# Fitting a nanobody to a hydrophobic patch with a charged rim

A binder that covers a hydrophobic patch must also accommodate the charged groups around it, which give up their water reluctantly. A largely helical face of ribosomal RNA large subunit methyltransferase E, from Wolbachia pipientis wMel, poses this problem to a 123-residue nanobody.

Target sequence: MNDQYVQKTSKDGYRSRSAYKLVEMDNKFKLFQEGQKIIDLGASPGGWSQVASQKGANVVALDIKPMNAINGVEFIQCDIINEFEILREKFKDQKFDVILSDMAPESCGLKSLDHIRIMLLCEAALNFAKHFLSHGGTFVVKIFQGESDKDFCNELKKMFKTVKYFKPKSSRSESTEMYLVSLGFIGSKPSI

Starting nanobody: EVQLLESGGGEVQPGGSLRLSCAASGFTLKDYFLSWYRQAPGKQREWVSVILLFGMTFYAESVKGRFTISRDNAKNTLYLQMSSLRAEDTAVYYCAKVKLSWYDTLEFDPDYWGQGTLVTVKP

Modelled complex:
Amino acid sequence: MNDQYVQKTSKDGYRSRSAYKLVEMDNKFKLFQEGQKIIDLGASPGGWSQVASQKGANVVALDIKPMNAINGVEFIQCDIINEFEILREKFKDQKFDVILSDMAPESCGLKSLDHIRIMLLCEAALNFAKHFLSHGGTFVVKIFQGESDKDFCNELKKMFKTVKYFKPKSSRSESTEMYLVSLGFIGSKPSI
Amino acid sequence: EVQLLESGGGEVQPGGSLRLSCAASGFTLKDYFLSWYRQAPGKQREWVSVILLFGMTFYAESVKGRFTISRDNAKNTLYLQMSSLRAEDTAVYYCAKVKLSWYDTLEFDPDYWGQGTLVTVKP
Repeated sequence: MNDQYVQKTSKDGYRSRSAYKLVEMDNKFKLFQEGQKIIDLGASPGGWSQVASQKGANVVALDIKPMNAINGVEFIQCDIINEFEILREKFKDQKFDVILSDMAPESCGLKSLDHIRIMLLCEAALNFAKHFLSHGGTFVVKIFQGESDKDFCNELKKMFKTVKYFKPKSSRSESTEMYLVSLGFIGSKPSI
Repeated sequence: EVQLLESGGGEVQPGGSLRLSCAASGFTLKDYFLSWYRQAPGKQREWVSVILLFGMTFYAESVKGRFTISRDNAKNTLYLQMSSLRAEDTAVYYCAKVKLSWYDTLEFDPDYWGQGTLVTVKP
């Protein structure tokens, strides 16, 4: 990909162009404060972890893919869905101020199936946040506009004081990708 | 030990209804993706429905509008309410705890599944 953000990414030392999407969101929503504990879900190659670490956050990066070390970032290679019990034990008695997810599957060419895949990842990230996000914490997740994004947004509104859609300027214009920025975590009620 | 035990299958007339149950043990149902599959005689096993962690549901086109997936977290049990049953719905039905290969392709690959329950829709 030879768009202007790919070239800018290389010049600025970011590992991926997605870093600029997080910079835009931080500019608008003030996501980061120095000393925060942050989890970056699906972090590899590390662009979002770089941004958060540069803002003074204590970052734990999780991915099933390997990631080259980033100074100041703890990396754990794991599967946040299939190895969830290991993560629950590892992080018991810990809470995080911000949980980030830029996870997306590769497209399979069938729009309805791709949408289901995206929603699965969004719900996996939210389940992680339900267990590990501090009261008052922030959750940022990638979505794609489609059939179920409004239902997911409504689920977030049960757990957060504020939920906002955000379309980064650095996103490709043809992409339906968006982000849900959820502020002020209040917890979730048990399912009945 | 992880176990999934399906029940509720049987014979029905066309247009009839059945409710399948899947009792889970060895894990907490609410933290995992759960799915129904079916296998007709001589056919490949096919996906039927999935329920996501926070209640969103998706269905194969062949069953949309006729089948409803649900779960009861307190009973650690997954359900499939089947209505307007047709001869082509005759199959062994399996529930599954699925795993996701999210870094390559997102697939509903069974991690564990039960022994199945037979549904027969009479001609």

Numbering is sequential along each chain and follows no antibody scheme. The target's I81, I116, M119 and L120 form the patch, with D79, E85, R88, R117 and E123 around it. The nanobody approaches with all three binding loops, CDR1, CDR2 and CDR3.

All structures and binding outcomes here are computed rather than measured. Each step applies a few swaps to the baseline, the best design so far, and they are carried forward only if it improves.

## K99S/L100D

The computed result for K99S/L100D is essentially unaltered binding. In CDR3, L100 rests against the target's I81 and L120, whereas aspartate gives up both and sits near the like-charged target D79. S99 only grazes target N82, which the lysine lay against. New contacts from the binder's W102 to target I116 and R117 may compensate. The baseline stands.

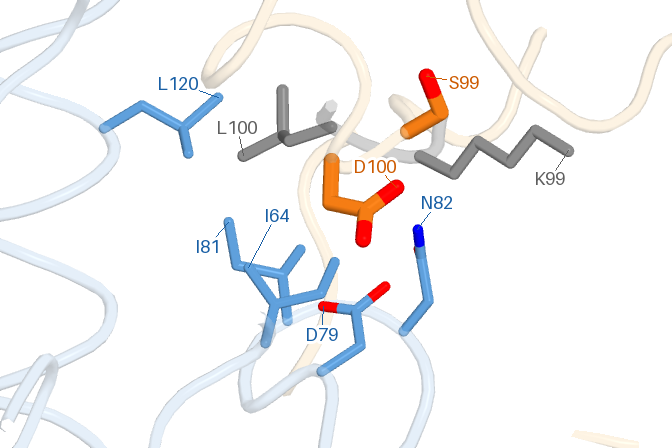
L100D and K99S near target D79, I81, N82 and L120, with old side chains gray, new ones orange and target residues blue. These views use one predicted model apiece and draw its polar contacts as dashes; the text counts only contacts that most of the models share.

## F58D/L106M

Consider F58D/L106M, which is predicted to leave binding much as it was. In CDR2, aspartate keeps the phenylalanine's contact with target I116, loses M119 and approaches the acidic D114. In CDR3, M106 lets go of target R117. The binder shifts and brings its L52 and M56 onto target I116, perhaps offsetting the losses. Neither swap is kept.

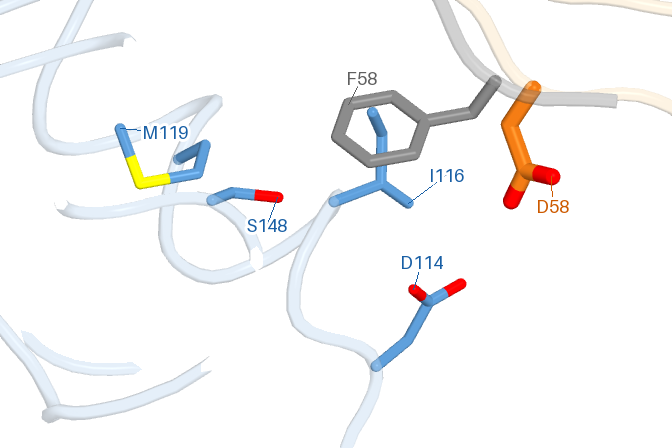
F58D beside target D114, I116, M119 and S148.

## D31T/Y32H

The binder with D31T/Y32H is expected to bind less avidly than the baseline. D31 in CDR1 forms a salt bridge with target R88 and a hydrogen bond with N127. Neutral threonine makes neither, H32 finds no lasting partner, and the pose moves. Losing that polar anchor is a plausible cause, and both swaps are dropped.

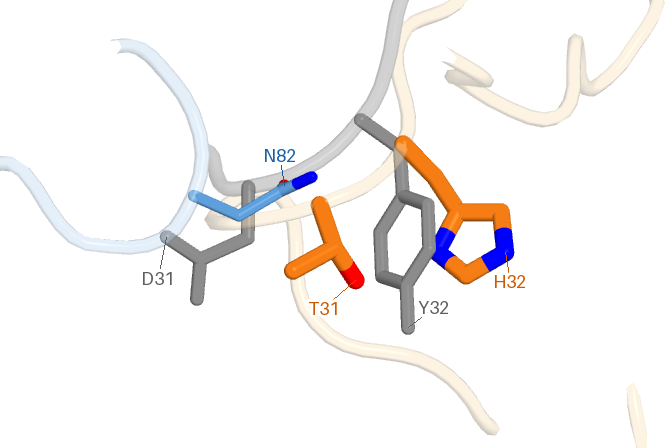
D31T and Y32H near target N82, with the old binder laid onto the new pose.

## L53I/K99S/S101R

For L53I/K99S/S101R, the computation gives tighter binding. I53 preserves the leucine's backbone hydrogen bond to target E123 and its contact with N127. S99 adds a hydrogen bond to target D79, and R101 brushes the same acid. The binder's D31 also gains a hydrogen bond to target H131. The added polar bonds may explain the gain, although K99S brought none alongside L100D. All three swaps enter the baseline.

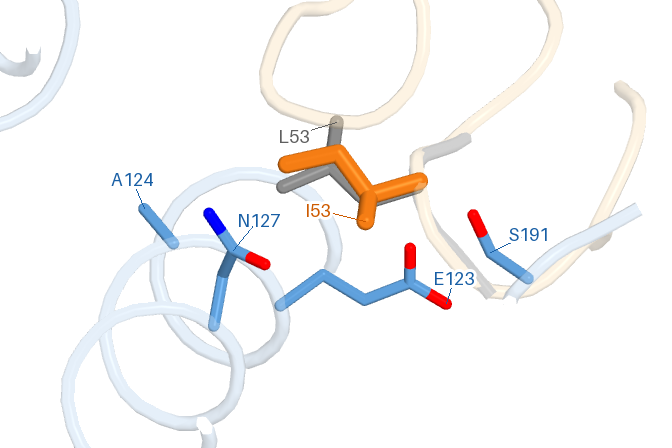
L53I beside target E123, A124 and N127.

## Y32H/M56R/F108N

Consider Y32H/M56R/F108N, which improves predicted binding. M56 merely lies against target E123, whereas arginine forms a salt bridge with it and still reaches M119. A long hydrocarbon stem with a positive tip suits this boundary between patch and rim. H32 trades contact with target F84 for a hydrogen bond to E85, while N108 gives up target L120. The shares of credit cannot be separated, and all three swaps are kept.

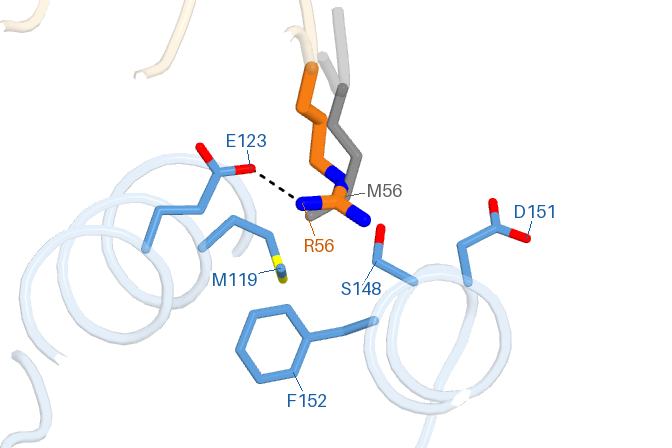
M56R among target M119, E123 and F152.

## L52K/F54K/R101K

With L52K/F54K/R101K, the binder is predicted to bind far less avidly than the baseline, which stays in place. No reliable complex emerges, so only the old contacts offer clues. L52 covers target M119 and E123, and F54 lies along E123, L126, N127 and K130 of the same helix. Burying two lysine charges there is probably costly, while the binder's R101 has little contact to lose.

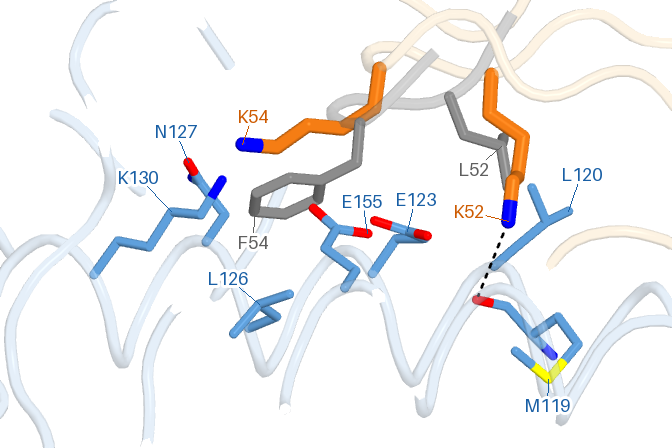
F54K and L52K with target M119, E123, L126 and K130.

## D31Y/F58V/L100Y

Computed binding for D31Y/F58V/L100Y is far weaker. Y31 can hydrogen-bond to target R88 but lacks the charge for a salt bridge. V58 retains target I116 while losing H115 and M119, and Y100 leaves target L121 for I64 and D79. The binder's R56 also loses its bridge to target E123. Damage across all three loops probably adds up, and the swaps are discarded.

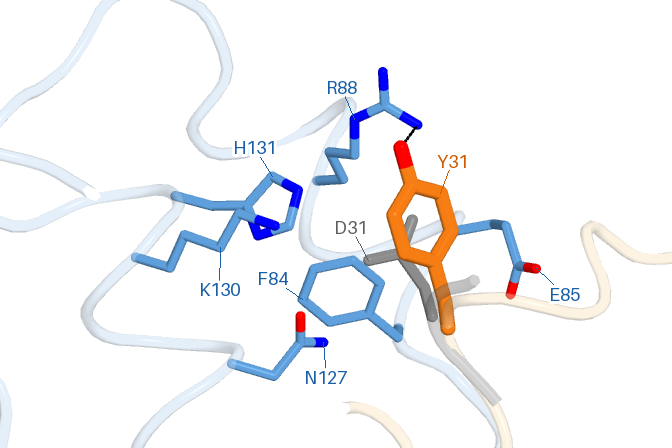
D31Y among target F84, R88, N127 and H131.

## H32N/I53V/Y103F

Consider H32N/I53V/Y103F, which leaves modelled binding about the same. V53 reproduces the isoleucine's contacts, and F103 keeps a backbone hydrogen bond to target R117, as main-chain bonds can survive modest side-chain changes. N32 loses the hydrogen bond to target E85, possibly balanced by a new salt bridge from the binder's D31 to target K130. The baseline is unchanged.

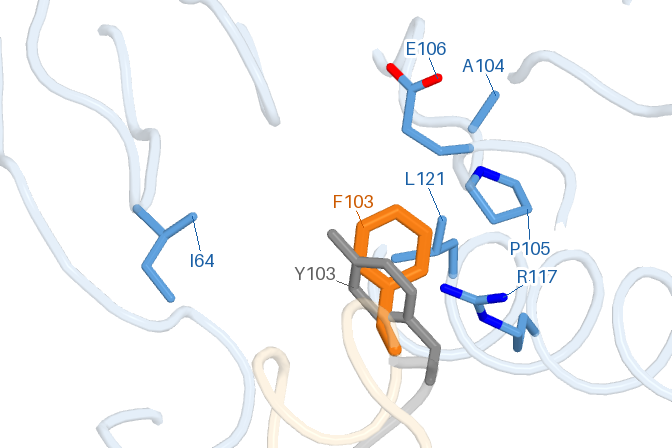
Y103F near target A104, P105, R117 and L121.

## K30A/F58L/T105V

The binder with K30A/F58L/T105V is expected to hold the target less avidly than the baseline. Its K30 and T105 have little or no contact to lose, which directs suspicion to position 58. The ring there spans target H115, I116 and M119, but leucine reaches only I116. The binder's L52 and R56 also slip off target M119. None of the swaps is retained.

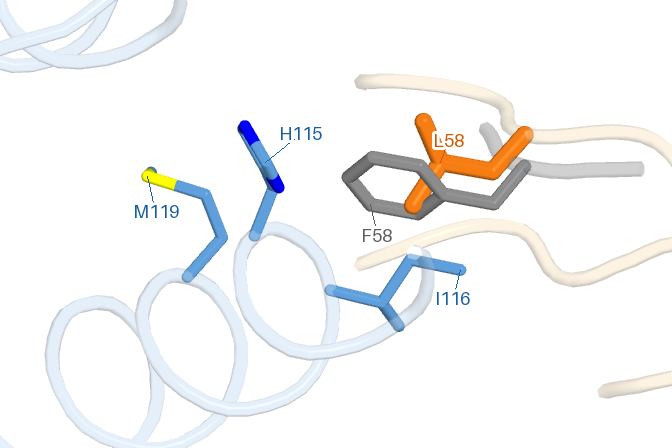
F58L against target H115, I116 and M119.

## Y103F/D104G

The computation for Y103F/D104G gives slightly tighter binding. F103 stays against target R117 but loses the tyrosine's other contacts, and G104 skims target L113 where aspartate skimmed R117. Nearby, the binder's L100 exchanges target L121 for D79 and I80. These contacts do not clearly explain the small gain, though glycine may let CDR3 settle more easily. Both swaps join the baseline.

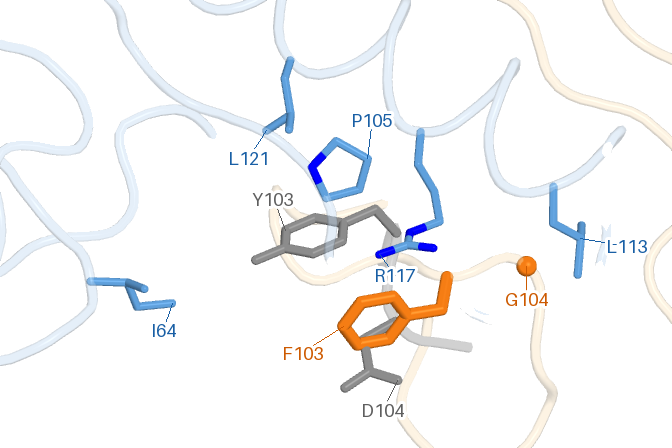
Y103F and D104G near target P105, L113, R117 and L121.

## F58V/W102I

Consider F58V/W102I, which is predicted to worsen binding. Two aromatic side chains become smaller, branched ones: V58 no longer reaches target H115, and I102 abandons the tryptophan's contacts with target I116 and L120. The binder's R56 also parts from target M119. Thinner coverage of the patch from both loops at once may be responsible, and the pair is set aside.

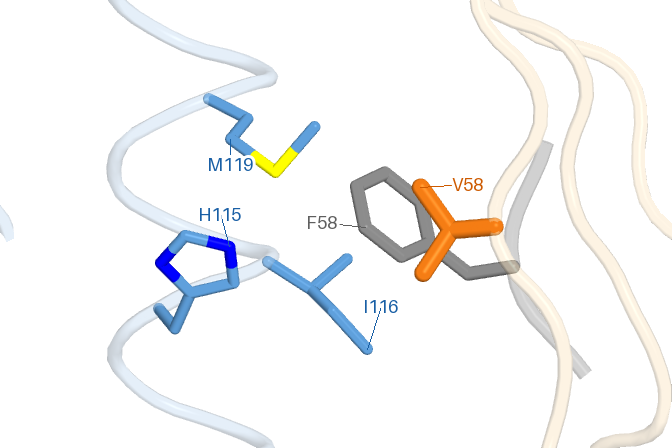
F58V beside target H115, I116 and M119.

## F27Y/T28R/R56H

Carrying F27Y/T28R/R56H, the binder is predicted to bind less avidly than the baseline. Histidine, shorter than arginine and mostly neutral, turns from target M119 and E123 to S148. In CDR1, Y27 remains peripheral, but R28 brings positive charge close to target R88, and the binder's D31 loses its bridge to that residue. The two broken salt bridges are likely contributors. The baseline holds.

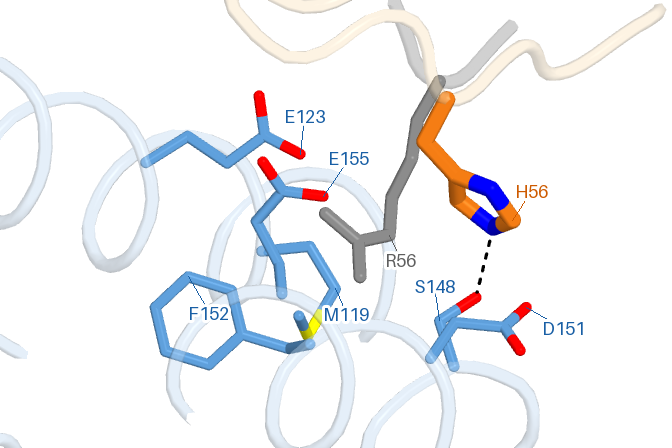
R56H among target M119, E123 and S148.

## W102Y/G104N

Computed binding is about unaltered for W102Y/G104N. Tyrosine does not maintain the tryptophan's contacts with target I116 and L120. However, the binder's L52 picks up target L120, and the backbones of its F103 and N104 hydrogen-bond to target R117. The indole therefore seems dispensable when other contacts take over. Neither swap is adopted.

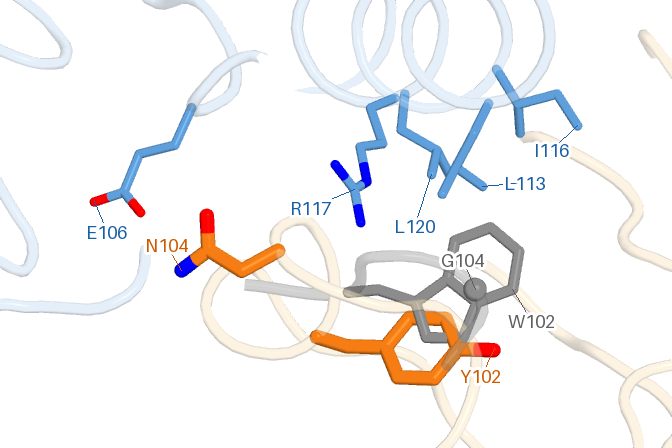
W102Y and G104N near target I116, R117 and L120.

## L29F/F58Y

Consider L29F/F58Y, which slightly improves predicted binding. Y58 keeps an aromatic ring across target H115, I116 and M119. Binder position 29 has no lasting target contact before or after, yet its neighbour T28 gains hydrogen bonds to target E85 and R88. F29 may adjust the shape of CDR1 from within, although neither swap is tested alone. Both are carried forward.

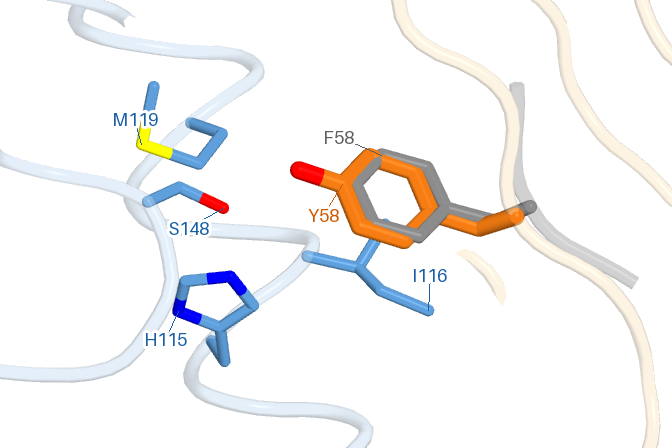
F58Y with target H115, I116, M119 and S148.

## F27Y/L52W/L100Y

The binder with F27Y/L52W/L100Y is expected to bind far less avidly than the baseline, and it cannot be placed on the target with confidence. Its F27 is peripheral, but L52 fits against target M119, L120 and E123, and L100 nestles among target D79, I80, I81, L121 and A124. Bulky rings may overfill these two sites. The swaps are rejected.

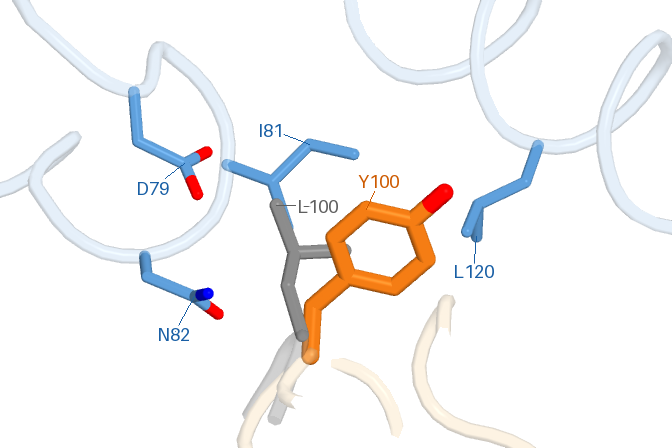
L100Y near target D79, I81, N82 and L120, with the old binder laid onto the new pose.

## L100D/P110Y

For L100D/P110Y, the computed result is weaker binding. D100 loses the backbone hydrogen bond to target D79 and sets a like charge beside it, while Y110 adds a hydrogen bond to target E83. L100D was tolerated alongside K99S in the starting design. The leucine is now more enclosed and may cost more to replace, though Y110 could also be at fault. The baseline remains.

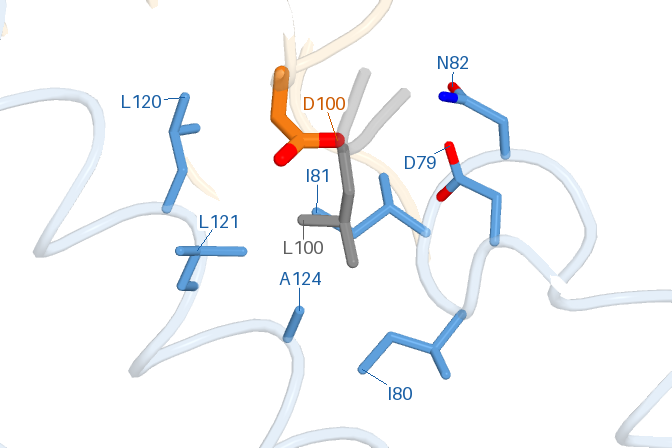
L100D among target D79, I80, I81, L120 and L121.

## F27H/R56F

Consider F27H/R56F, which worsens modelled binding. Phenylalanine still touches target M119 and E123, but offers the carboxylate no countercharge. In CDR1, H27 makes no lasting contact, and the neighbouring T28 loses its hydrogen bonds to target E85 and R88. Either loss could account for the decline, and neither swap is kept.

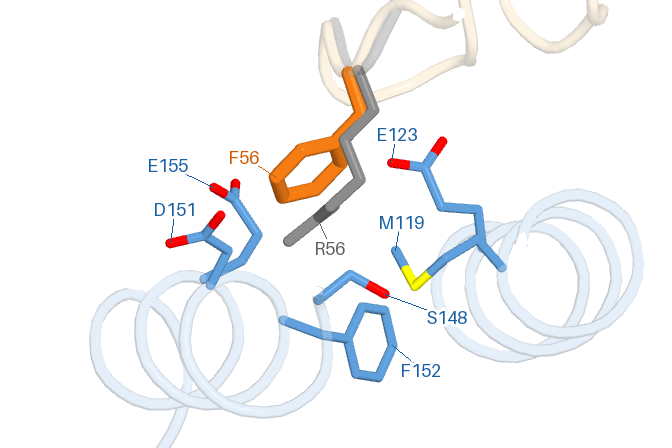
R56F beside target M119, E123, D151 and F152.

## D31L/L52Y/R56N

With D31L/L52Y/R56N, the binder is predicted to bind far less avidly than the baseline, and no trustworthy arrangement of the complex results. The swaps remove the charged partners of target R88 and E123 and put a larger side chain where L52 meets target M119 and L120. Lost charge pairing and crowding are both plausible causes. The baseline is retained.

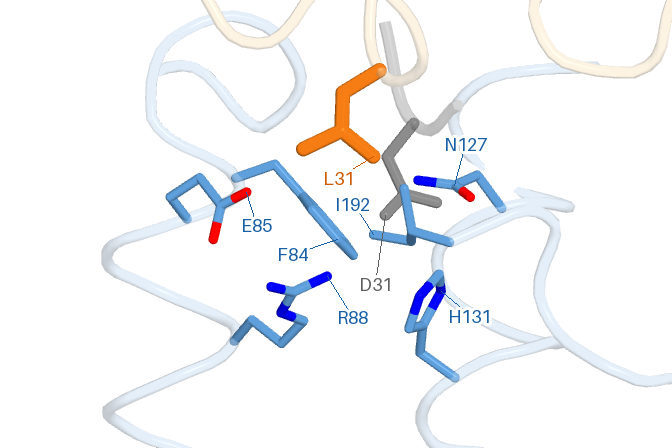
D31L with target F84, R88, N127 and H131.

## The resulting design

The best design is the baseline established by L29F/F58Y. It carries L29F/Y32H/L53I/M56R/F58Y/K99S/S101R/Y103F/D104G/F108N, has a confidently modelled interface, and is predicted to bind far better than the starting nanobody.

Final sequence: EVQLLESGGGEVQPGGSLRLSCAASGFTFKDHFLSWYRQAPGKQREWVSVILIFGRTYYAESVKGRFTISRDNAKNTLYLQMSSLRAEDTAVYYCAKVSLRWFGTLENDPDYWGQGTLVTVKP

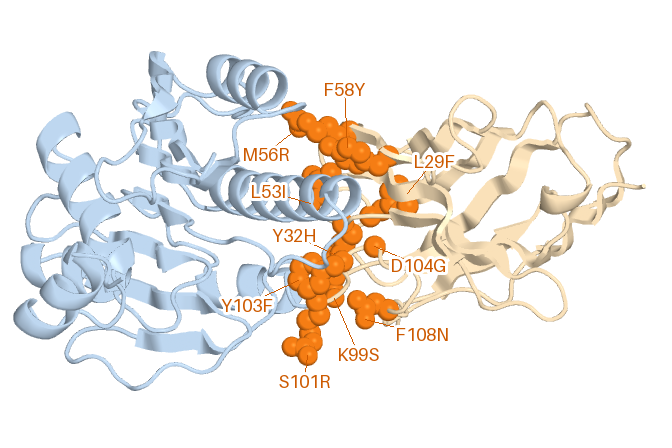
The whole final complex, with the target pale blue, the binder pale orange and side chains that differ from the start as orange spheres.

## What this target wants from a binder

The predictions favor a nonpolar centre flanked by matched charges, although every preference is inferred from swaps made in groups. At the centre, the binder's F33, L52 and L100 cover the target surface around I81, M119, L120 and A124, while its F54 lies along the helix beyond target E123. Leucine is the favored size at 52 and 100. Position 58 fares best with phenylalanine or tyrosine across target H115, I116 and M119. Steps with valine or leucine there lose ground, though aspartate is tolerated in a shifted pose.

At the rim, the predictions favor aspartate at binder position 31 facing target R88 and arginine at 56 facing target E123. The binder's T28 and H32 add hydrogen bonds to target E85. Positions 53 and 103 accept conservative changes, and 104 accepts several small residues.

The changes to avoid are charge or extra bulk at binder position 52, tyrosine at 100, and removal of either salt bridge. Placing like charges beside target D79 or R88 brings no predicted benefit.